Interviewer: The target is a DUF3828 domain-containing protein from Rhizobium: MYYLRFAYVAASLLGFAAAASANEPLDPVKAVMEVAVKGKGEYFDPNSLMALYSLAFTRDMVAAMLKTKEKDGEMLLDYDPVIGGQDNCQLKNVTYKQGQQKGKKVTVRVEFSAMGCFGDKSVRRVDFDLVQEGYAVPTQWYFVDDIRHVEKDGKTTMSLRQQLKEMAAN

The starting minibinder has 73 residues: MKKDELDPENQRMQEYLDLLLGILREELGWSDEDIAEIKADFEKFIEENGPFTPEQRAELFEQMLKEFFEANE

Here is the predicted structure of the unmutated complex.
Amino acid sequence: MYYLRFAYVAASLLGFAAAASANEPLDPVKAVMEVAVKGKGEYFDPNSLMALYSLAFTRDMVAAMLKTKEKDGEMLLDYDPVIGGQDNCQLKNVTYKQGQQKGKKVTVRVEFSAMGCFGDKSVRRVDFDLVQEGYAVPTQWYFVDDIRHVEKDGKTTMSLRQQLKEMAAN
Amino acid sequence: MKKDELDPENQRMQEYLDLLLGILREELGWSDEDIAEIKADFEKFIEENGPFTPEQRAELFEQMLKEFFEANE
Repeated sequence: MYYLRFAYVAASLLGFAAAASANEPLDPVKAVMEVAVKGKGEYFDPNSLMALYSLAFTRDMVAAMLKTKEKDGEMLLDYDPVIGGQDNCQLKNVTYKQGQQKGKKVTVRVEFSAMGCFGDKSVRRVDFDLVQEGYAVPTQWYFVDDIRHVEKDGKTTMSLRQQLKEMAAN
Repeated sequence: MKKDELDPENQRMQEYLDLLLGILREELGWSDEDIAEIKADFEKFIEENGPFTPEQRAELFEQMLKEFFEANE
């Protein structure tokens, strides 16, 4: 029987009290895309998981990491789990289109080209599905609930949440 | 006092606790007795030391993940 030891909080008290403001649907999407655009940082480090992703997404990610013994979420797939591809160029012409909010859900479409250094001008499309999570009004906290690669006609070719669930199930 | 219920950031830390405990139960087969004991310990810790800043929550979550990986090797 395993026992989870709770790490002491002393190191975590080095921070200062800074309240996060209620965000807009584009805010977490742009934060995730900044990693891909600048080519540095991590998509799924613990801070990002808590700040940018829904509880359901984070659960699926952590379960997949535990089942595969892979602690780096970027290494769970053979391609970039956010923008697709393996040897991407610097992203060009990044655009964001926020869809209609339906209840607590809204989708943001991101389009970009990623293979321009190879002379390939094709456009990739990624849908970020956002969900509101919060307890108090006026808090409207949008979090990334899924990342989907989509074709021009809107057909989903990859859902990151689905991939994580399949990995956790073996 | 129910200060934790009025502070959404402490409630969110409890949601991350429940997330991890759910994985232990559903994926790793831990007993309900062990889960309840861990949950009570964490809830007491949060009540006594919260509310947490976003940075403190990230550090706590990172530590919990490290312990989960170590305990299940």

Where do they meet?

Designer: Binder helices 1 and 3 lie against a largely helical target surface, including M50, L55, R59, V62 and L66. All structures and binding outcomes here come from computation, not lab measurement.

Interviewer: Would L19F + E55A + A58K + L60I, written L19->F + E55->A + A58->K + L60->I, disrupt binding?

Designer: Yes, severely, in the prediction, which finds no reliable pose. Binder L19, in helix 1, packs against target L55, T58 and R59, where a ring may not fit. The three helix 3 mutations could also contribute.

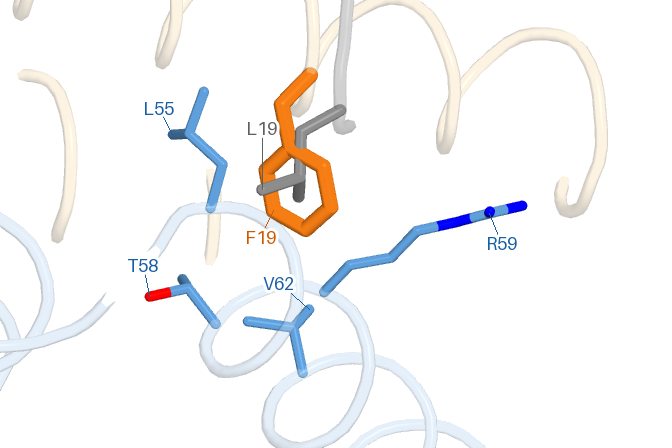
L19->F beside target L55, T58, R59 and V62, with the old side chain gray, the new orange and target residues blue. Here and below, any dashes link polar atoms that lie close in one sampled model; a bond that most other predictions lack is treated as absent in the text.

Interviewer: How's binding affected by F45->Y?

Designer: It isn't, really, as modelled. The added hydroxyl leaves this helix 2 ring only grazing target F6, A7 and Y8, where it had packed on Y8 and V9. That packing seems dispensable. The start remains the incumbent.

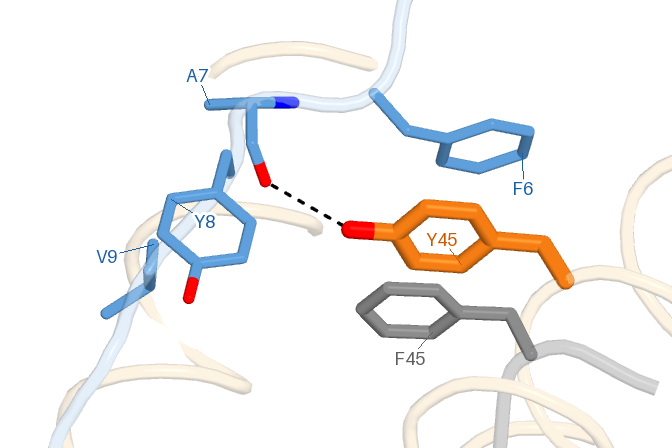
F45->Y near target F6, A7, Y8 and V9.

Interviewer: D4->E + Q11->G + L19->V + F45->Y: keep or toss?

Designer: Keep all four; predicted binding improves. In helix 1, the smaller V19 retains target L55 and R59 but leaves T58, while G11 gives up most contact with target Y135. Loop residue E4 has no steady partner, and Y45 was neutral alone. These contacts don't explain the gain.

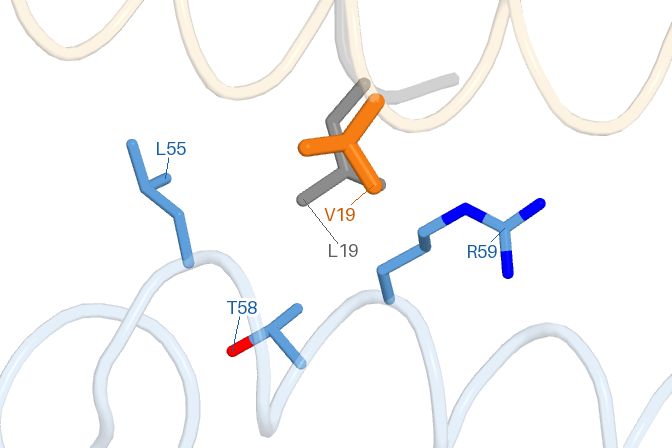
L19->V beside target L55, T58 and R59.

Interviewer: What would you anticipate from V19->L + I23->F + Y45->F + A71->E?

Designer: A steep predicted decline, with no trustworthy pose. Two mutations just restore starting residues, so I suspect the others. A ring at 23 in helix 1 may crowd target R59, V62 and A63, and E71 puts charge where helix 3 touched target Y2.

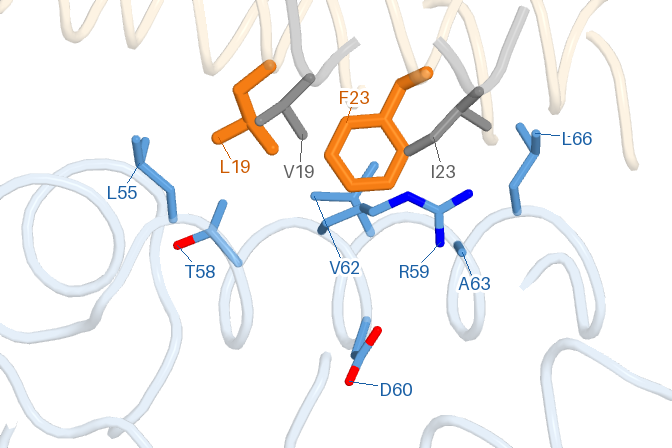
I23->F and V19->L overlaid on the earlier pose, near target L55, R59, V62 and A63.

Interviewer: What does E15->F + F42->W do to affinity?

Designer: Lowers it sharply, by prediction; the binder finds no settled position. E15 in helix 1 rests on target L55, and F42 in helix 2 on target F6. Both grow bulkier, and either might fit badly.

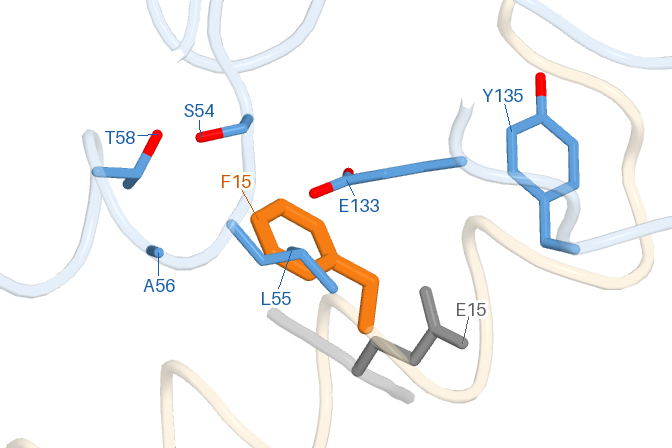
E15->F overlaid on the earlier pose, near target L55, E133 and Y135.

Interviewer: Is binding impaired by V19->Y + A58->L + F68->V + A71->L?

Designer: Yes, heavily: no convincing complex is predicted. Position 19 again gets a ring, while helix 3 loses the one covering target V62 and L66. Its alanines beside target N47 and Y2 also grow, so the cause is unresolved.

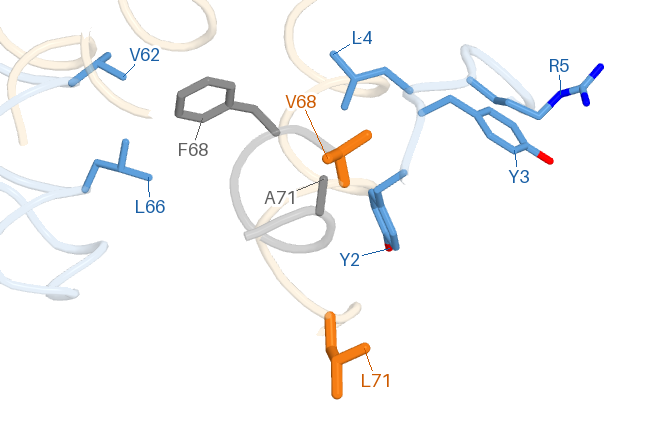
F68->V and A71->L overlaid on the earlier pose, near target Y2, L4, V62 and L66.

Interviewer: Would P8->H disrupt binding?

Designer: Yes, the model rates it far worse and cannot place it reliably. Binder P8 only brushes target Y135, so contacts explain little. Proline's rigidity may shape the loop leading into helix 1.

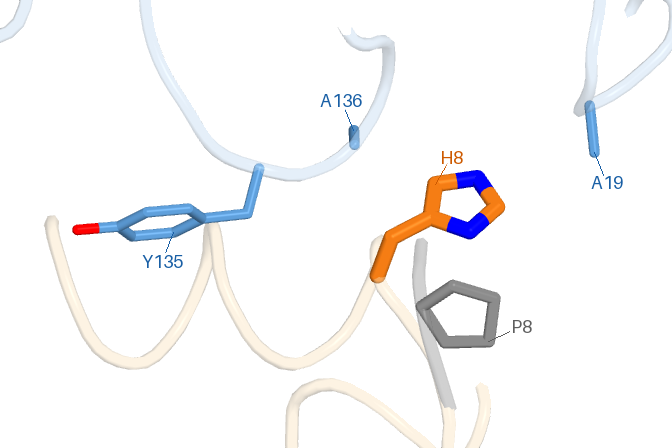
P8->H near target A19, Y135 and A136.

Interviewer: How's binding affected by R12->N + I23->F + P54->E + E55->K?

Designer: Very negatively, with no dependable pose predicted. R12 in helix 1 forms a salt bridge with target E133, hydrogen-bonds to the Y53 backbone and packs on L55 and F143. Asparagine lacks that reach and charge. But F23 recurs too, alongside two mutations at helix 3's lightly engaged start.

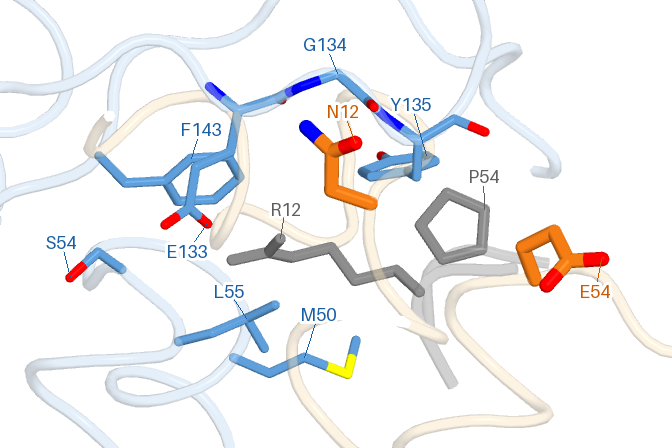
R12->N and P54->E overlaid on the earlier pose, near target M50, L55, E133 and F143.

Interviewer: Y16->L: keep or toss?

Designer: Keep; modelled binding improves, making this the incumbent. The helix 1 tyrosine hydrogen-bonded to the target backbone at L49 and M50, and packed on M50, L55 and T58. Leucine keeps only the M50 and L55 packing, and the pose shifts. A smaller hydrophobic group may let the binder seat better.

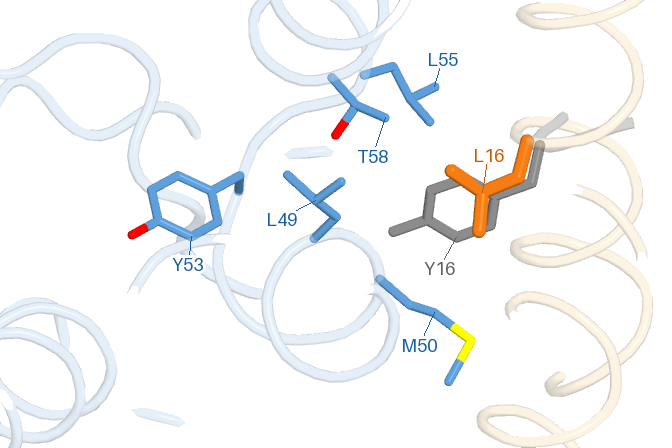
Y16->L among target L49, M50, Y53, L55 and T58.

Interviewer: What would you anticipate from A58->V + E59->Q?

Designer: A predicted improvement, so both carry forward. In helix 3, V58 keeps target N47 and adds hydrophobic contact with M50, while Q59 has no steady partner. The pose moves, bringing binder M1 onto target D27 and K3 to the E42 backbone, though binder K2 nears the like-charged K38. Neither mutation is tested alone.

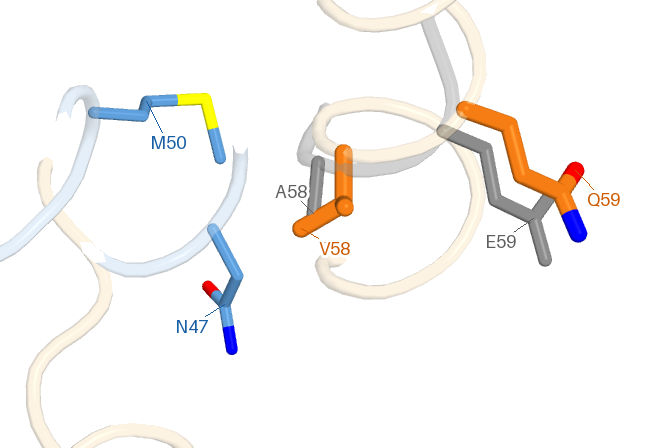
A58->V and E59->Q near target N47 and M50.

Interviewer: What does I38->M + R57->H do to affinity?

Designer: Predicted affinity falls steeply. M38 in helix 2 newly reaches target Y2, and H57 in helix 3 still touches target M50. But the binder shifts and its N-terminal loop loses the D27 and E42 contacts, which may outweigh the additions.

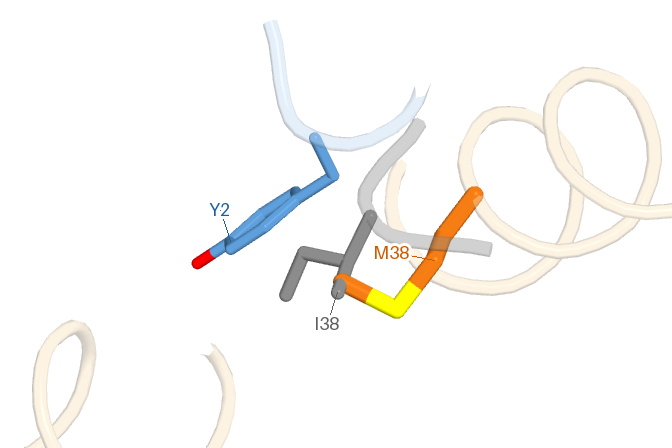
I38->M beside target Y2.

Interviewer: Is binding impaired by I23->L + W30->V?

Designer: Yes, the prediction is weaker. L23 keeps target R59 and V62 but loses A63, suggesting isoleucine's branching fits better. Loop position 30 has no steady partner either way. Again the pose moves and the D27 and E42 contacts go.

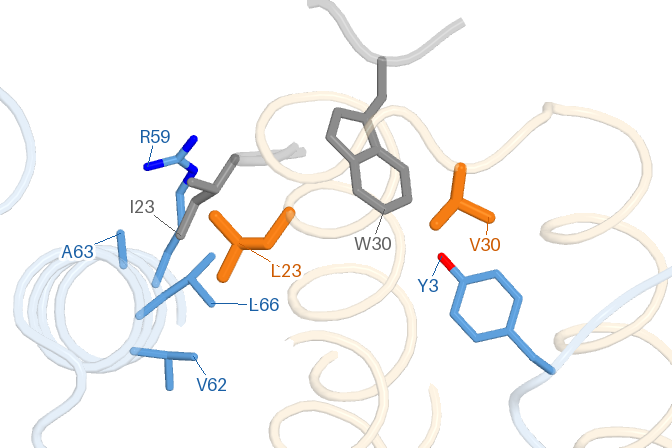
I23->L and W30->V with target Y3, R59, V62, A63 and L66.

Interviewer: Would K3->Q + R12->F disrupt binding?

Designer: Yes, badly; the predicted placement becomes unreliable. Binder K3 pairs with target D45, hydrogen-bonds to E42 and S48, and packs on L52. Neutralizing it and R12 rules out the salt bridges to both D45 and E133, a plausible cause.

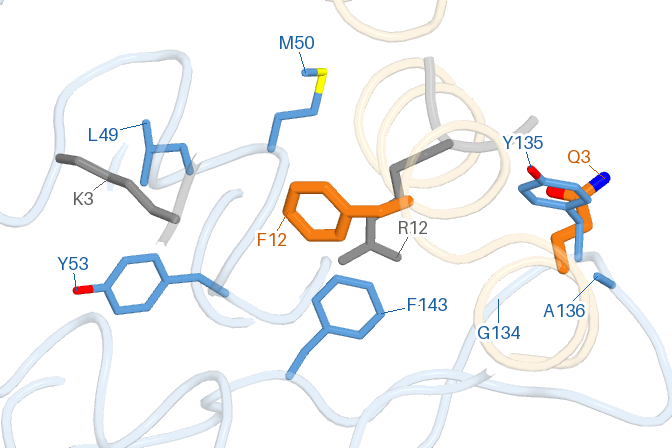
R12->F and K3->Q overlaid on the earlier pose, near target M50, Y53, Y135 and F143.

Interviewer: How's binding affected by A71->L?

Designer: Negatively, as computed. Alanine at this end of helix 3 has no steady contact, whereas leucine reaches target Y2 and L4. Meanwhile binder V58 loses target M50, apparently a poor trade.

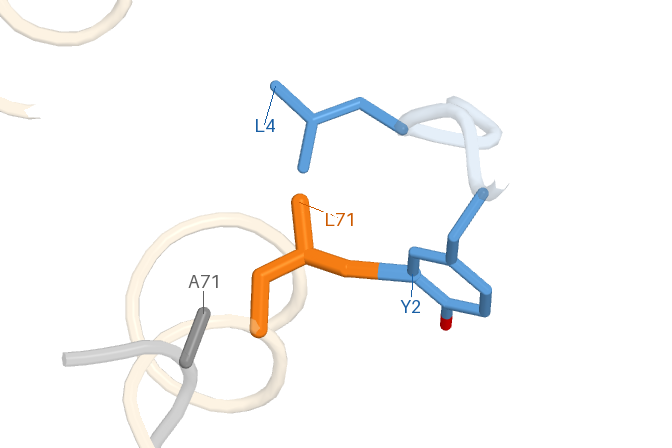
A71->L beside target Y2 and L4.

Interviewer: K3->R + L6->M + R12->E + F61->M: keep or toss?

Designer: Toss; predicted binding is far worse, with no clear pose. E12 would face target E133, probably repelling it. The others alter the loop's contacts with target D45, L52 and W141, and remove helix 3's ring from P46 and M50, so blame may be shared.

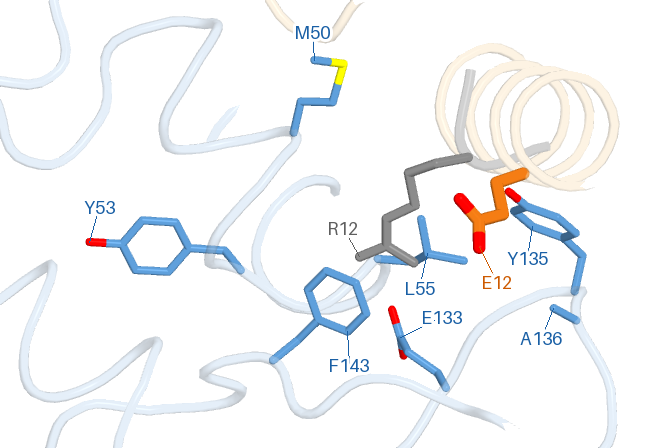
R12->E overlaid on the earlier pose, near target Y53, L55, E133 and F143.

Interviewer: What would you anticipate from E62->M?

Designer: A large predicted decline. Methionine keeps this helix 3 position on target P46 and adds L49, but the binder shifts, losing its N-terminal contacts with D27 and E42. The extra hydrophobic contact may favor a poorer seating.

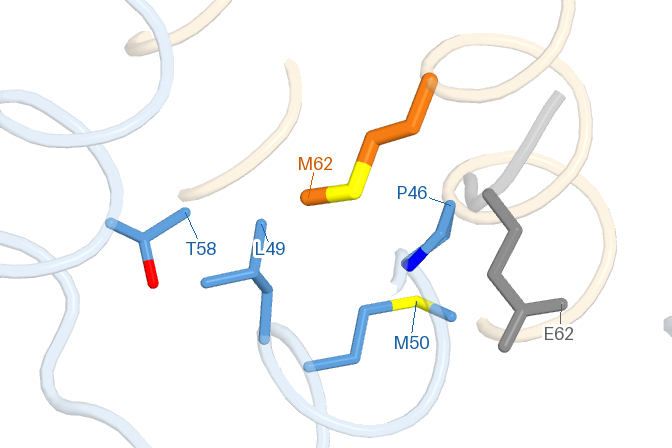
E62->M near target P46, L49, M50 and T58, with the old binder overlaid on the new pose.

Interviewer: What does K3->E + L6->Q + N10->E + E15->A do to affinity?

Designer: Lowers it, in the model. Loop residues 3 and 6 disengage, plausibly because E3 repels target D45 and polar Q6 suits target L52 and W141 poorly. In helix 1, position 10 stays unengaged, and A15 keeps its packing but loses a hydrogen bond to the target's Y135 backbone.

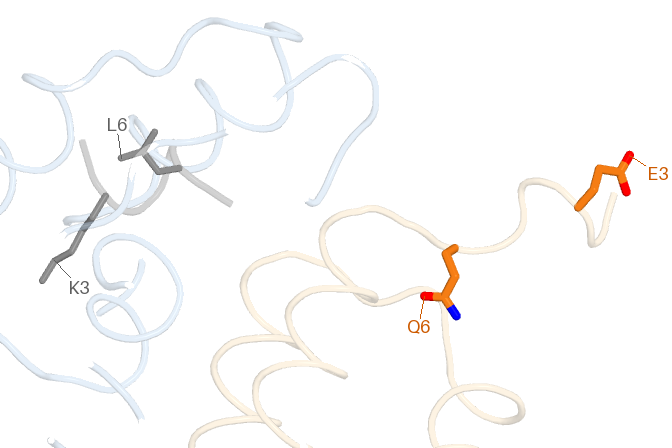
K3->E and L6->Q, with the old binder overlaid on the new pose and no target residue close enough to draw.

Interviewer: Is binding impaired by E9->Y + L16->R + E27->V + L65->P?

Designer: Yes, greatly; no credible pose is predicted. R16 puts charge against hydrophobic target M50 and L55, V27 forfeits a salt bridge to target R59, and proline may break helix 3 beside target P46. Any could matter, while loop residue E9 hardly touches the target.

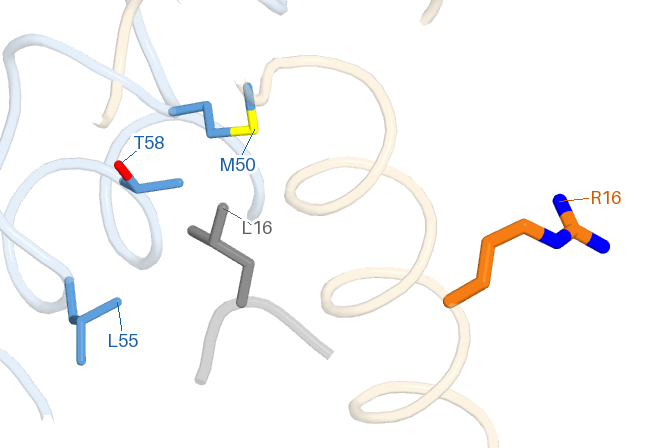
L16->R overlaid on the earlier pose, near target M50, L55 and T58.

Interviewer: Which design comes out best?

Designer: The mutant carrying D4->E + Q11->G + Y16->L + L19->V + F45->Y + A58->V + E59->Q. Its interface is confidently modelled, and its predicted binding far exceeds the start's.

Its sequence is: MKKEELDPENGRMQELLDVLLGILREELGWSDEDIAEIKADFEKYIEENGPFTPEQRVQLFEQMLKEFFEANE

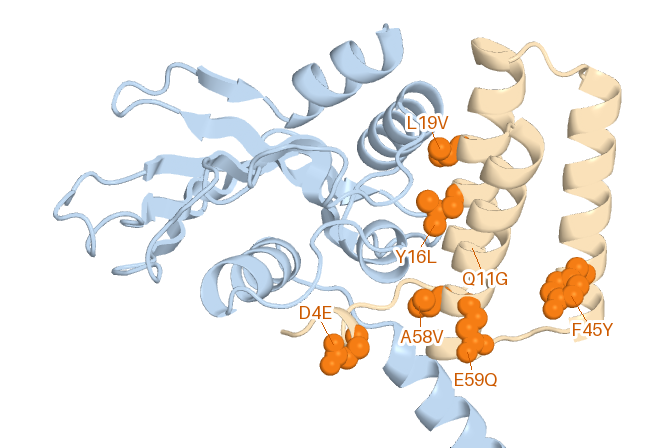
The final complex, target pale blue and binder pale orange, with side chains that differ from the start as orange spheres.

Interviewer: What does this target want from a binder?

Designer: The predictions favor modest aliphatic side chains at binder 16, 19, 23 and 58, covering target M50, L55, R59 and V62, with phenylalanines at 61, 68 and 69 against P46, M50 and L66. Around these, they favor complementary charges: binder K3 for target D45, R12 for E133, and E26 and E27 for R59. The N-terminal loop does best with L6 and P8 against target W141.

They disfavor replacing P8, and adding hydrophobic contact through M62 or L71. Rings at 15, 19 or 23 and loss of the positive charges also look risky, though that evidence comes only from combined mutations.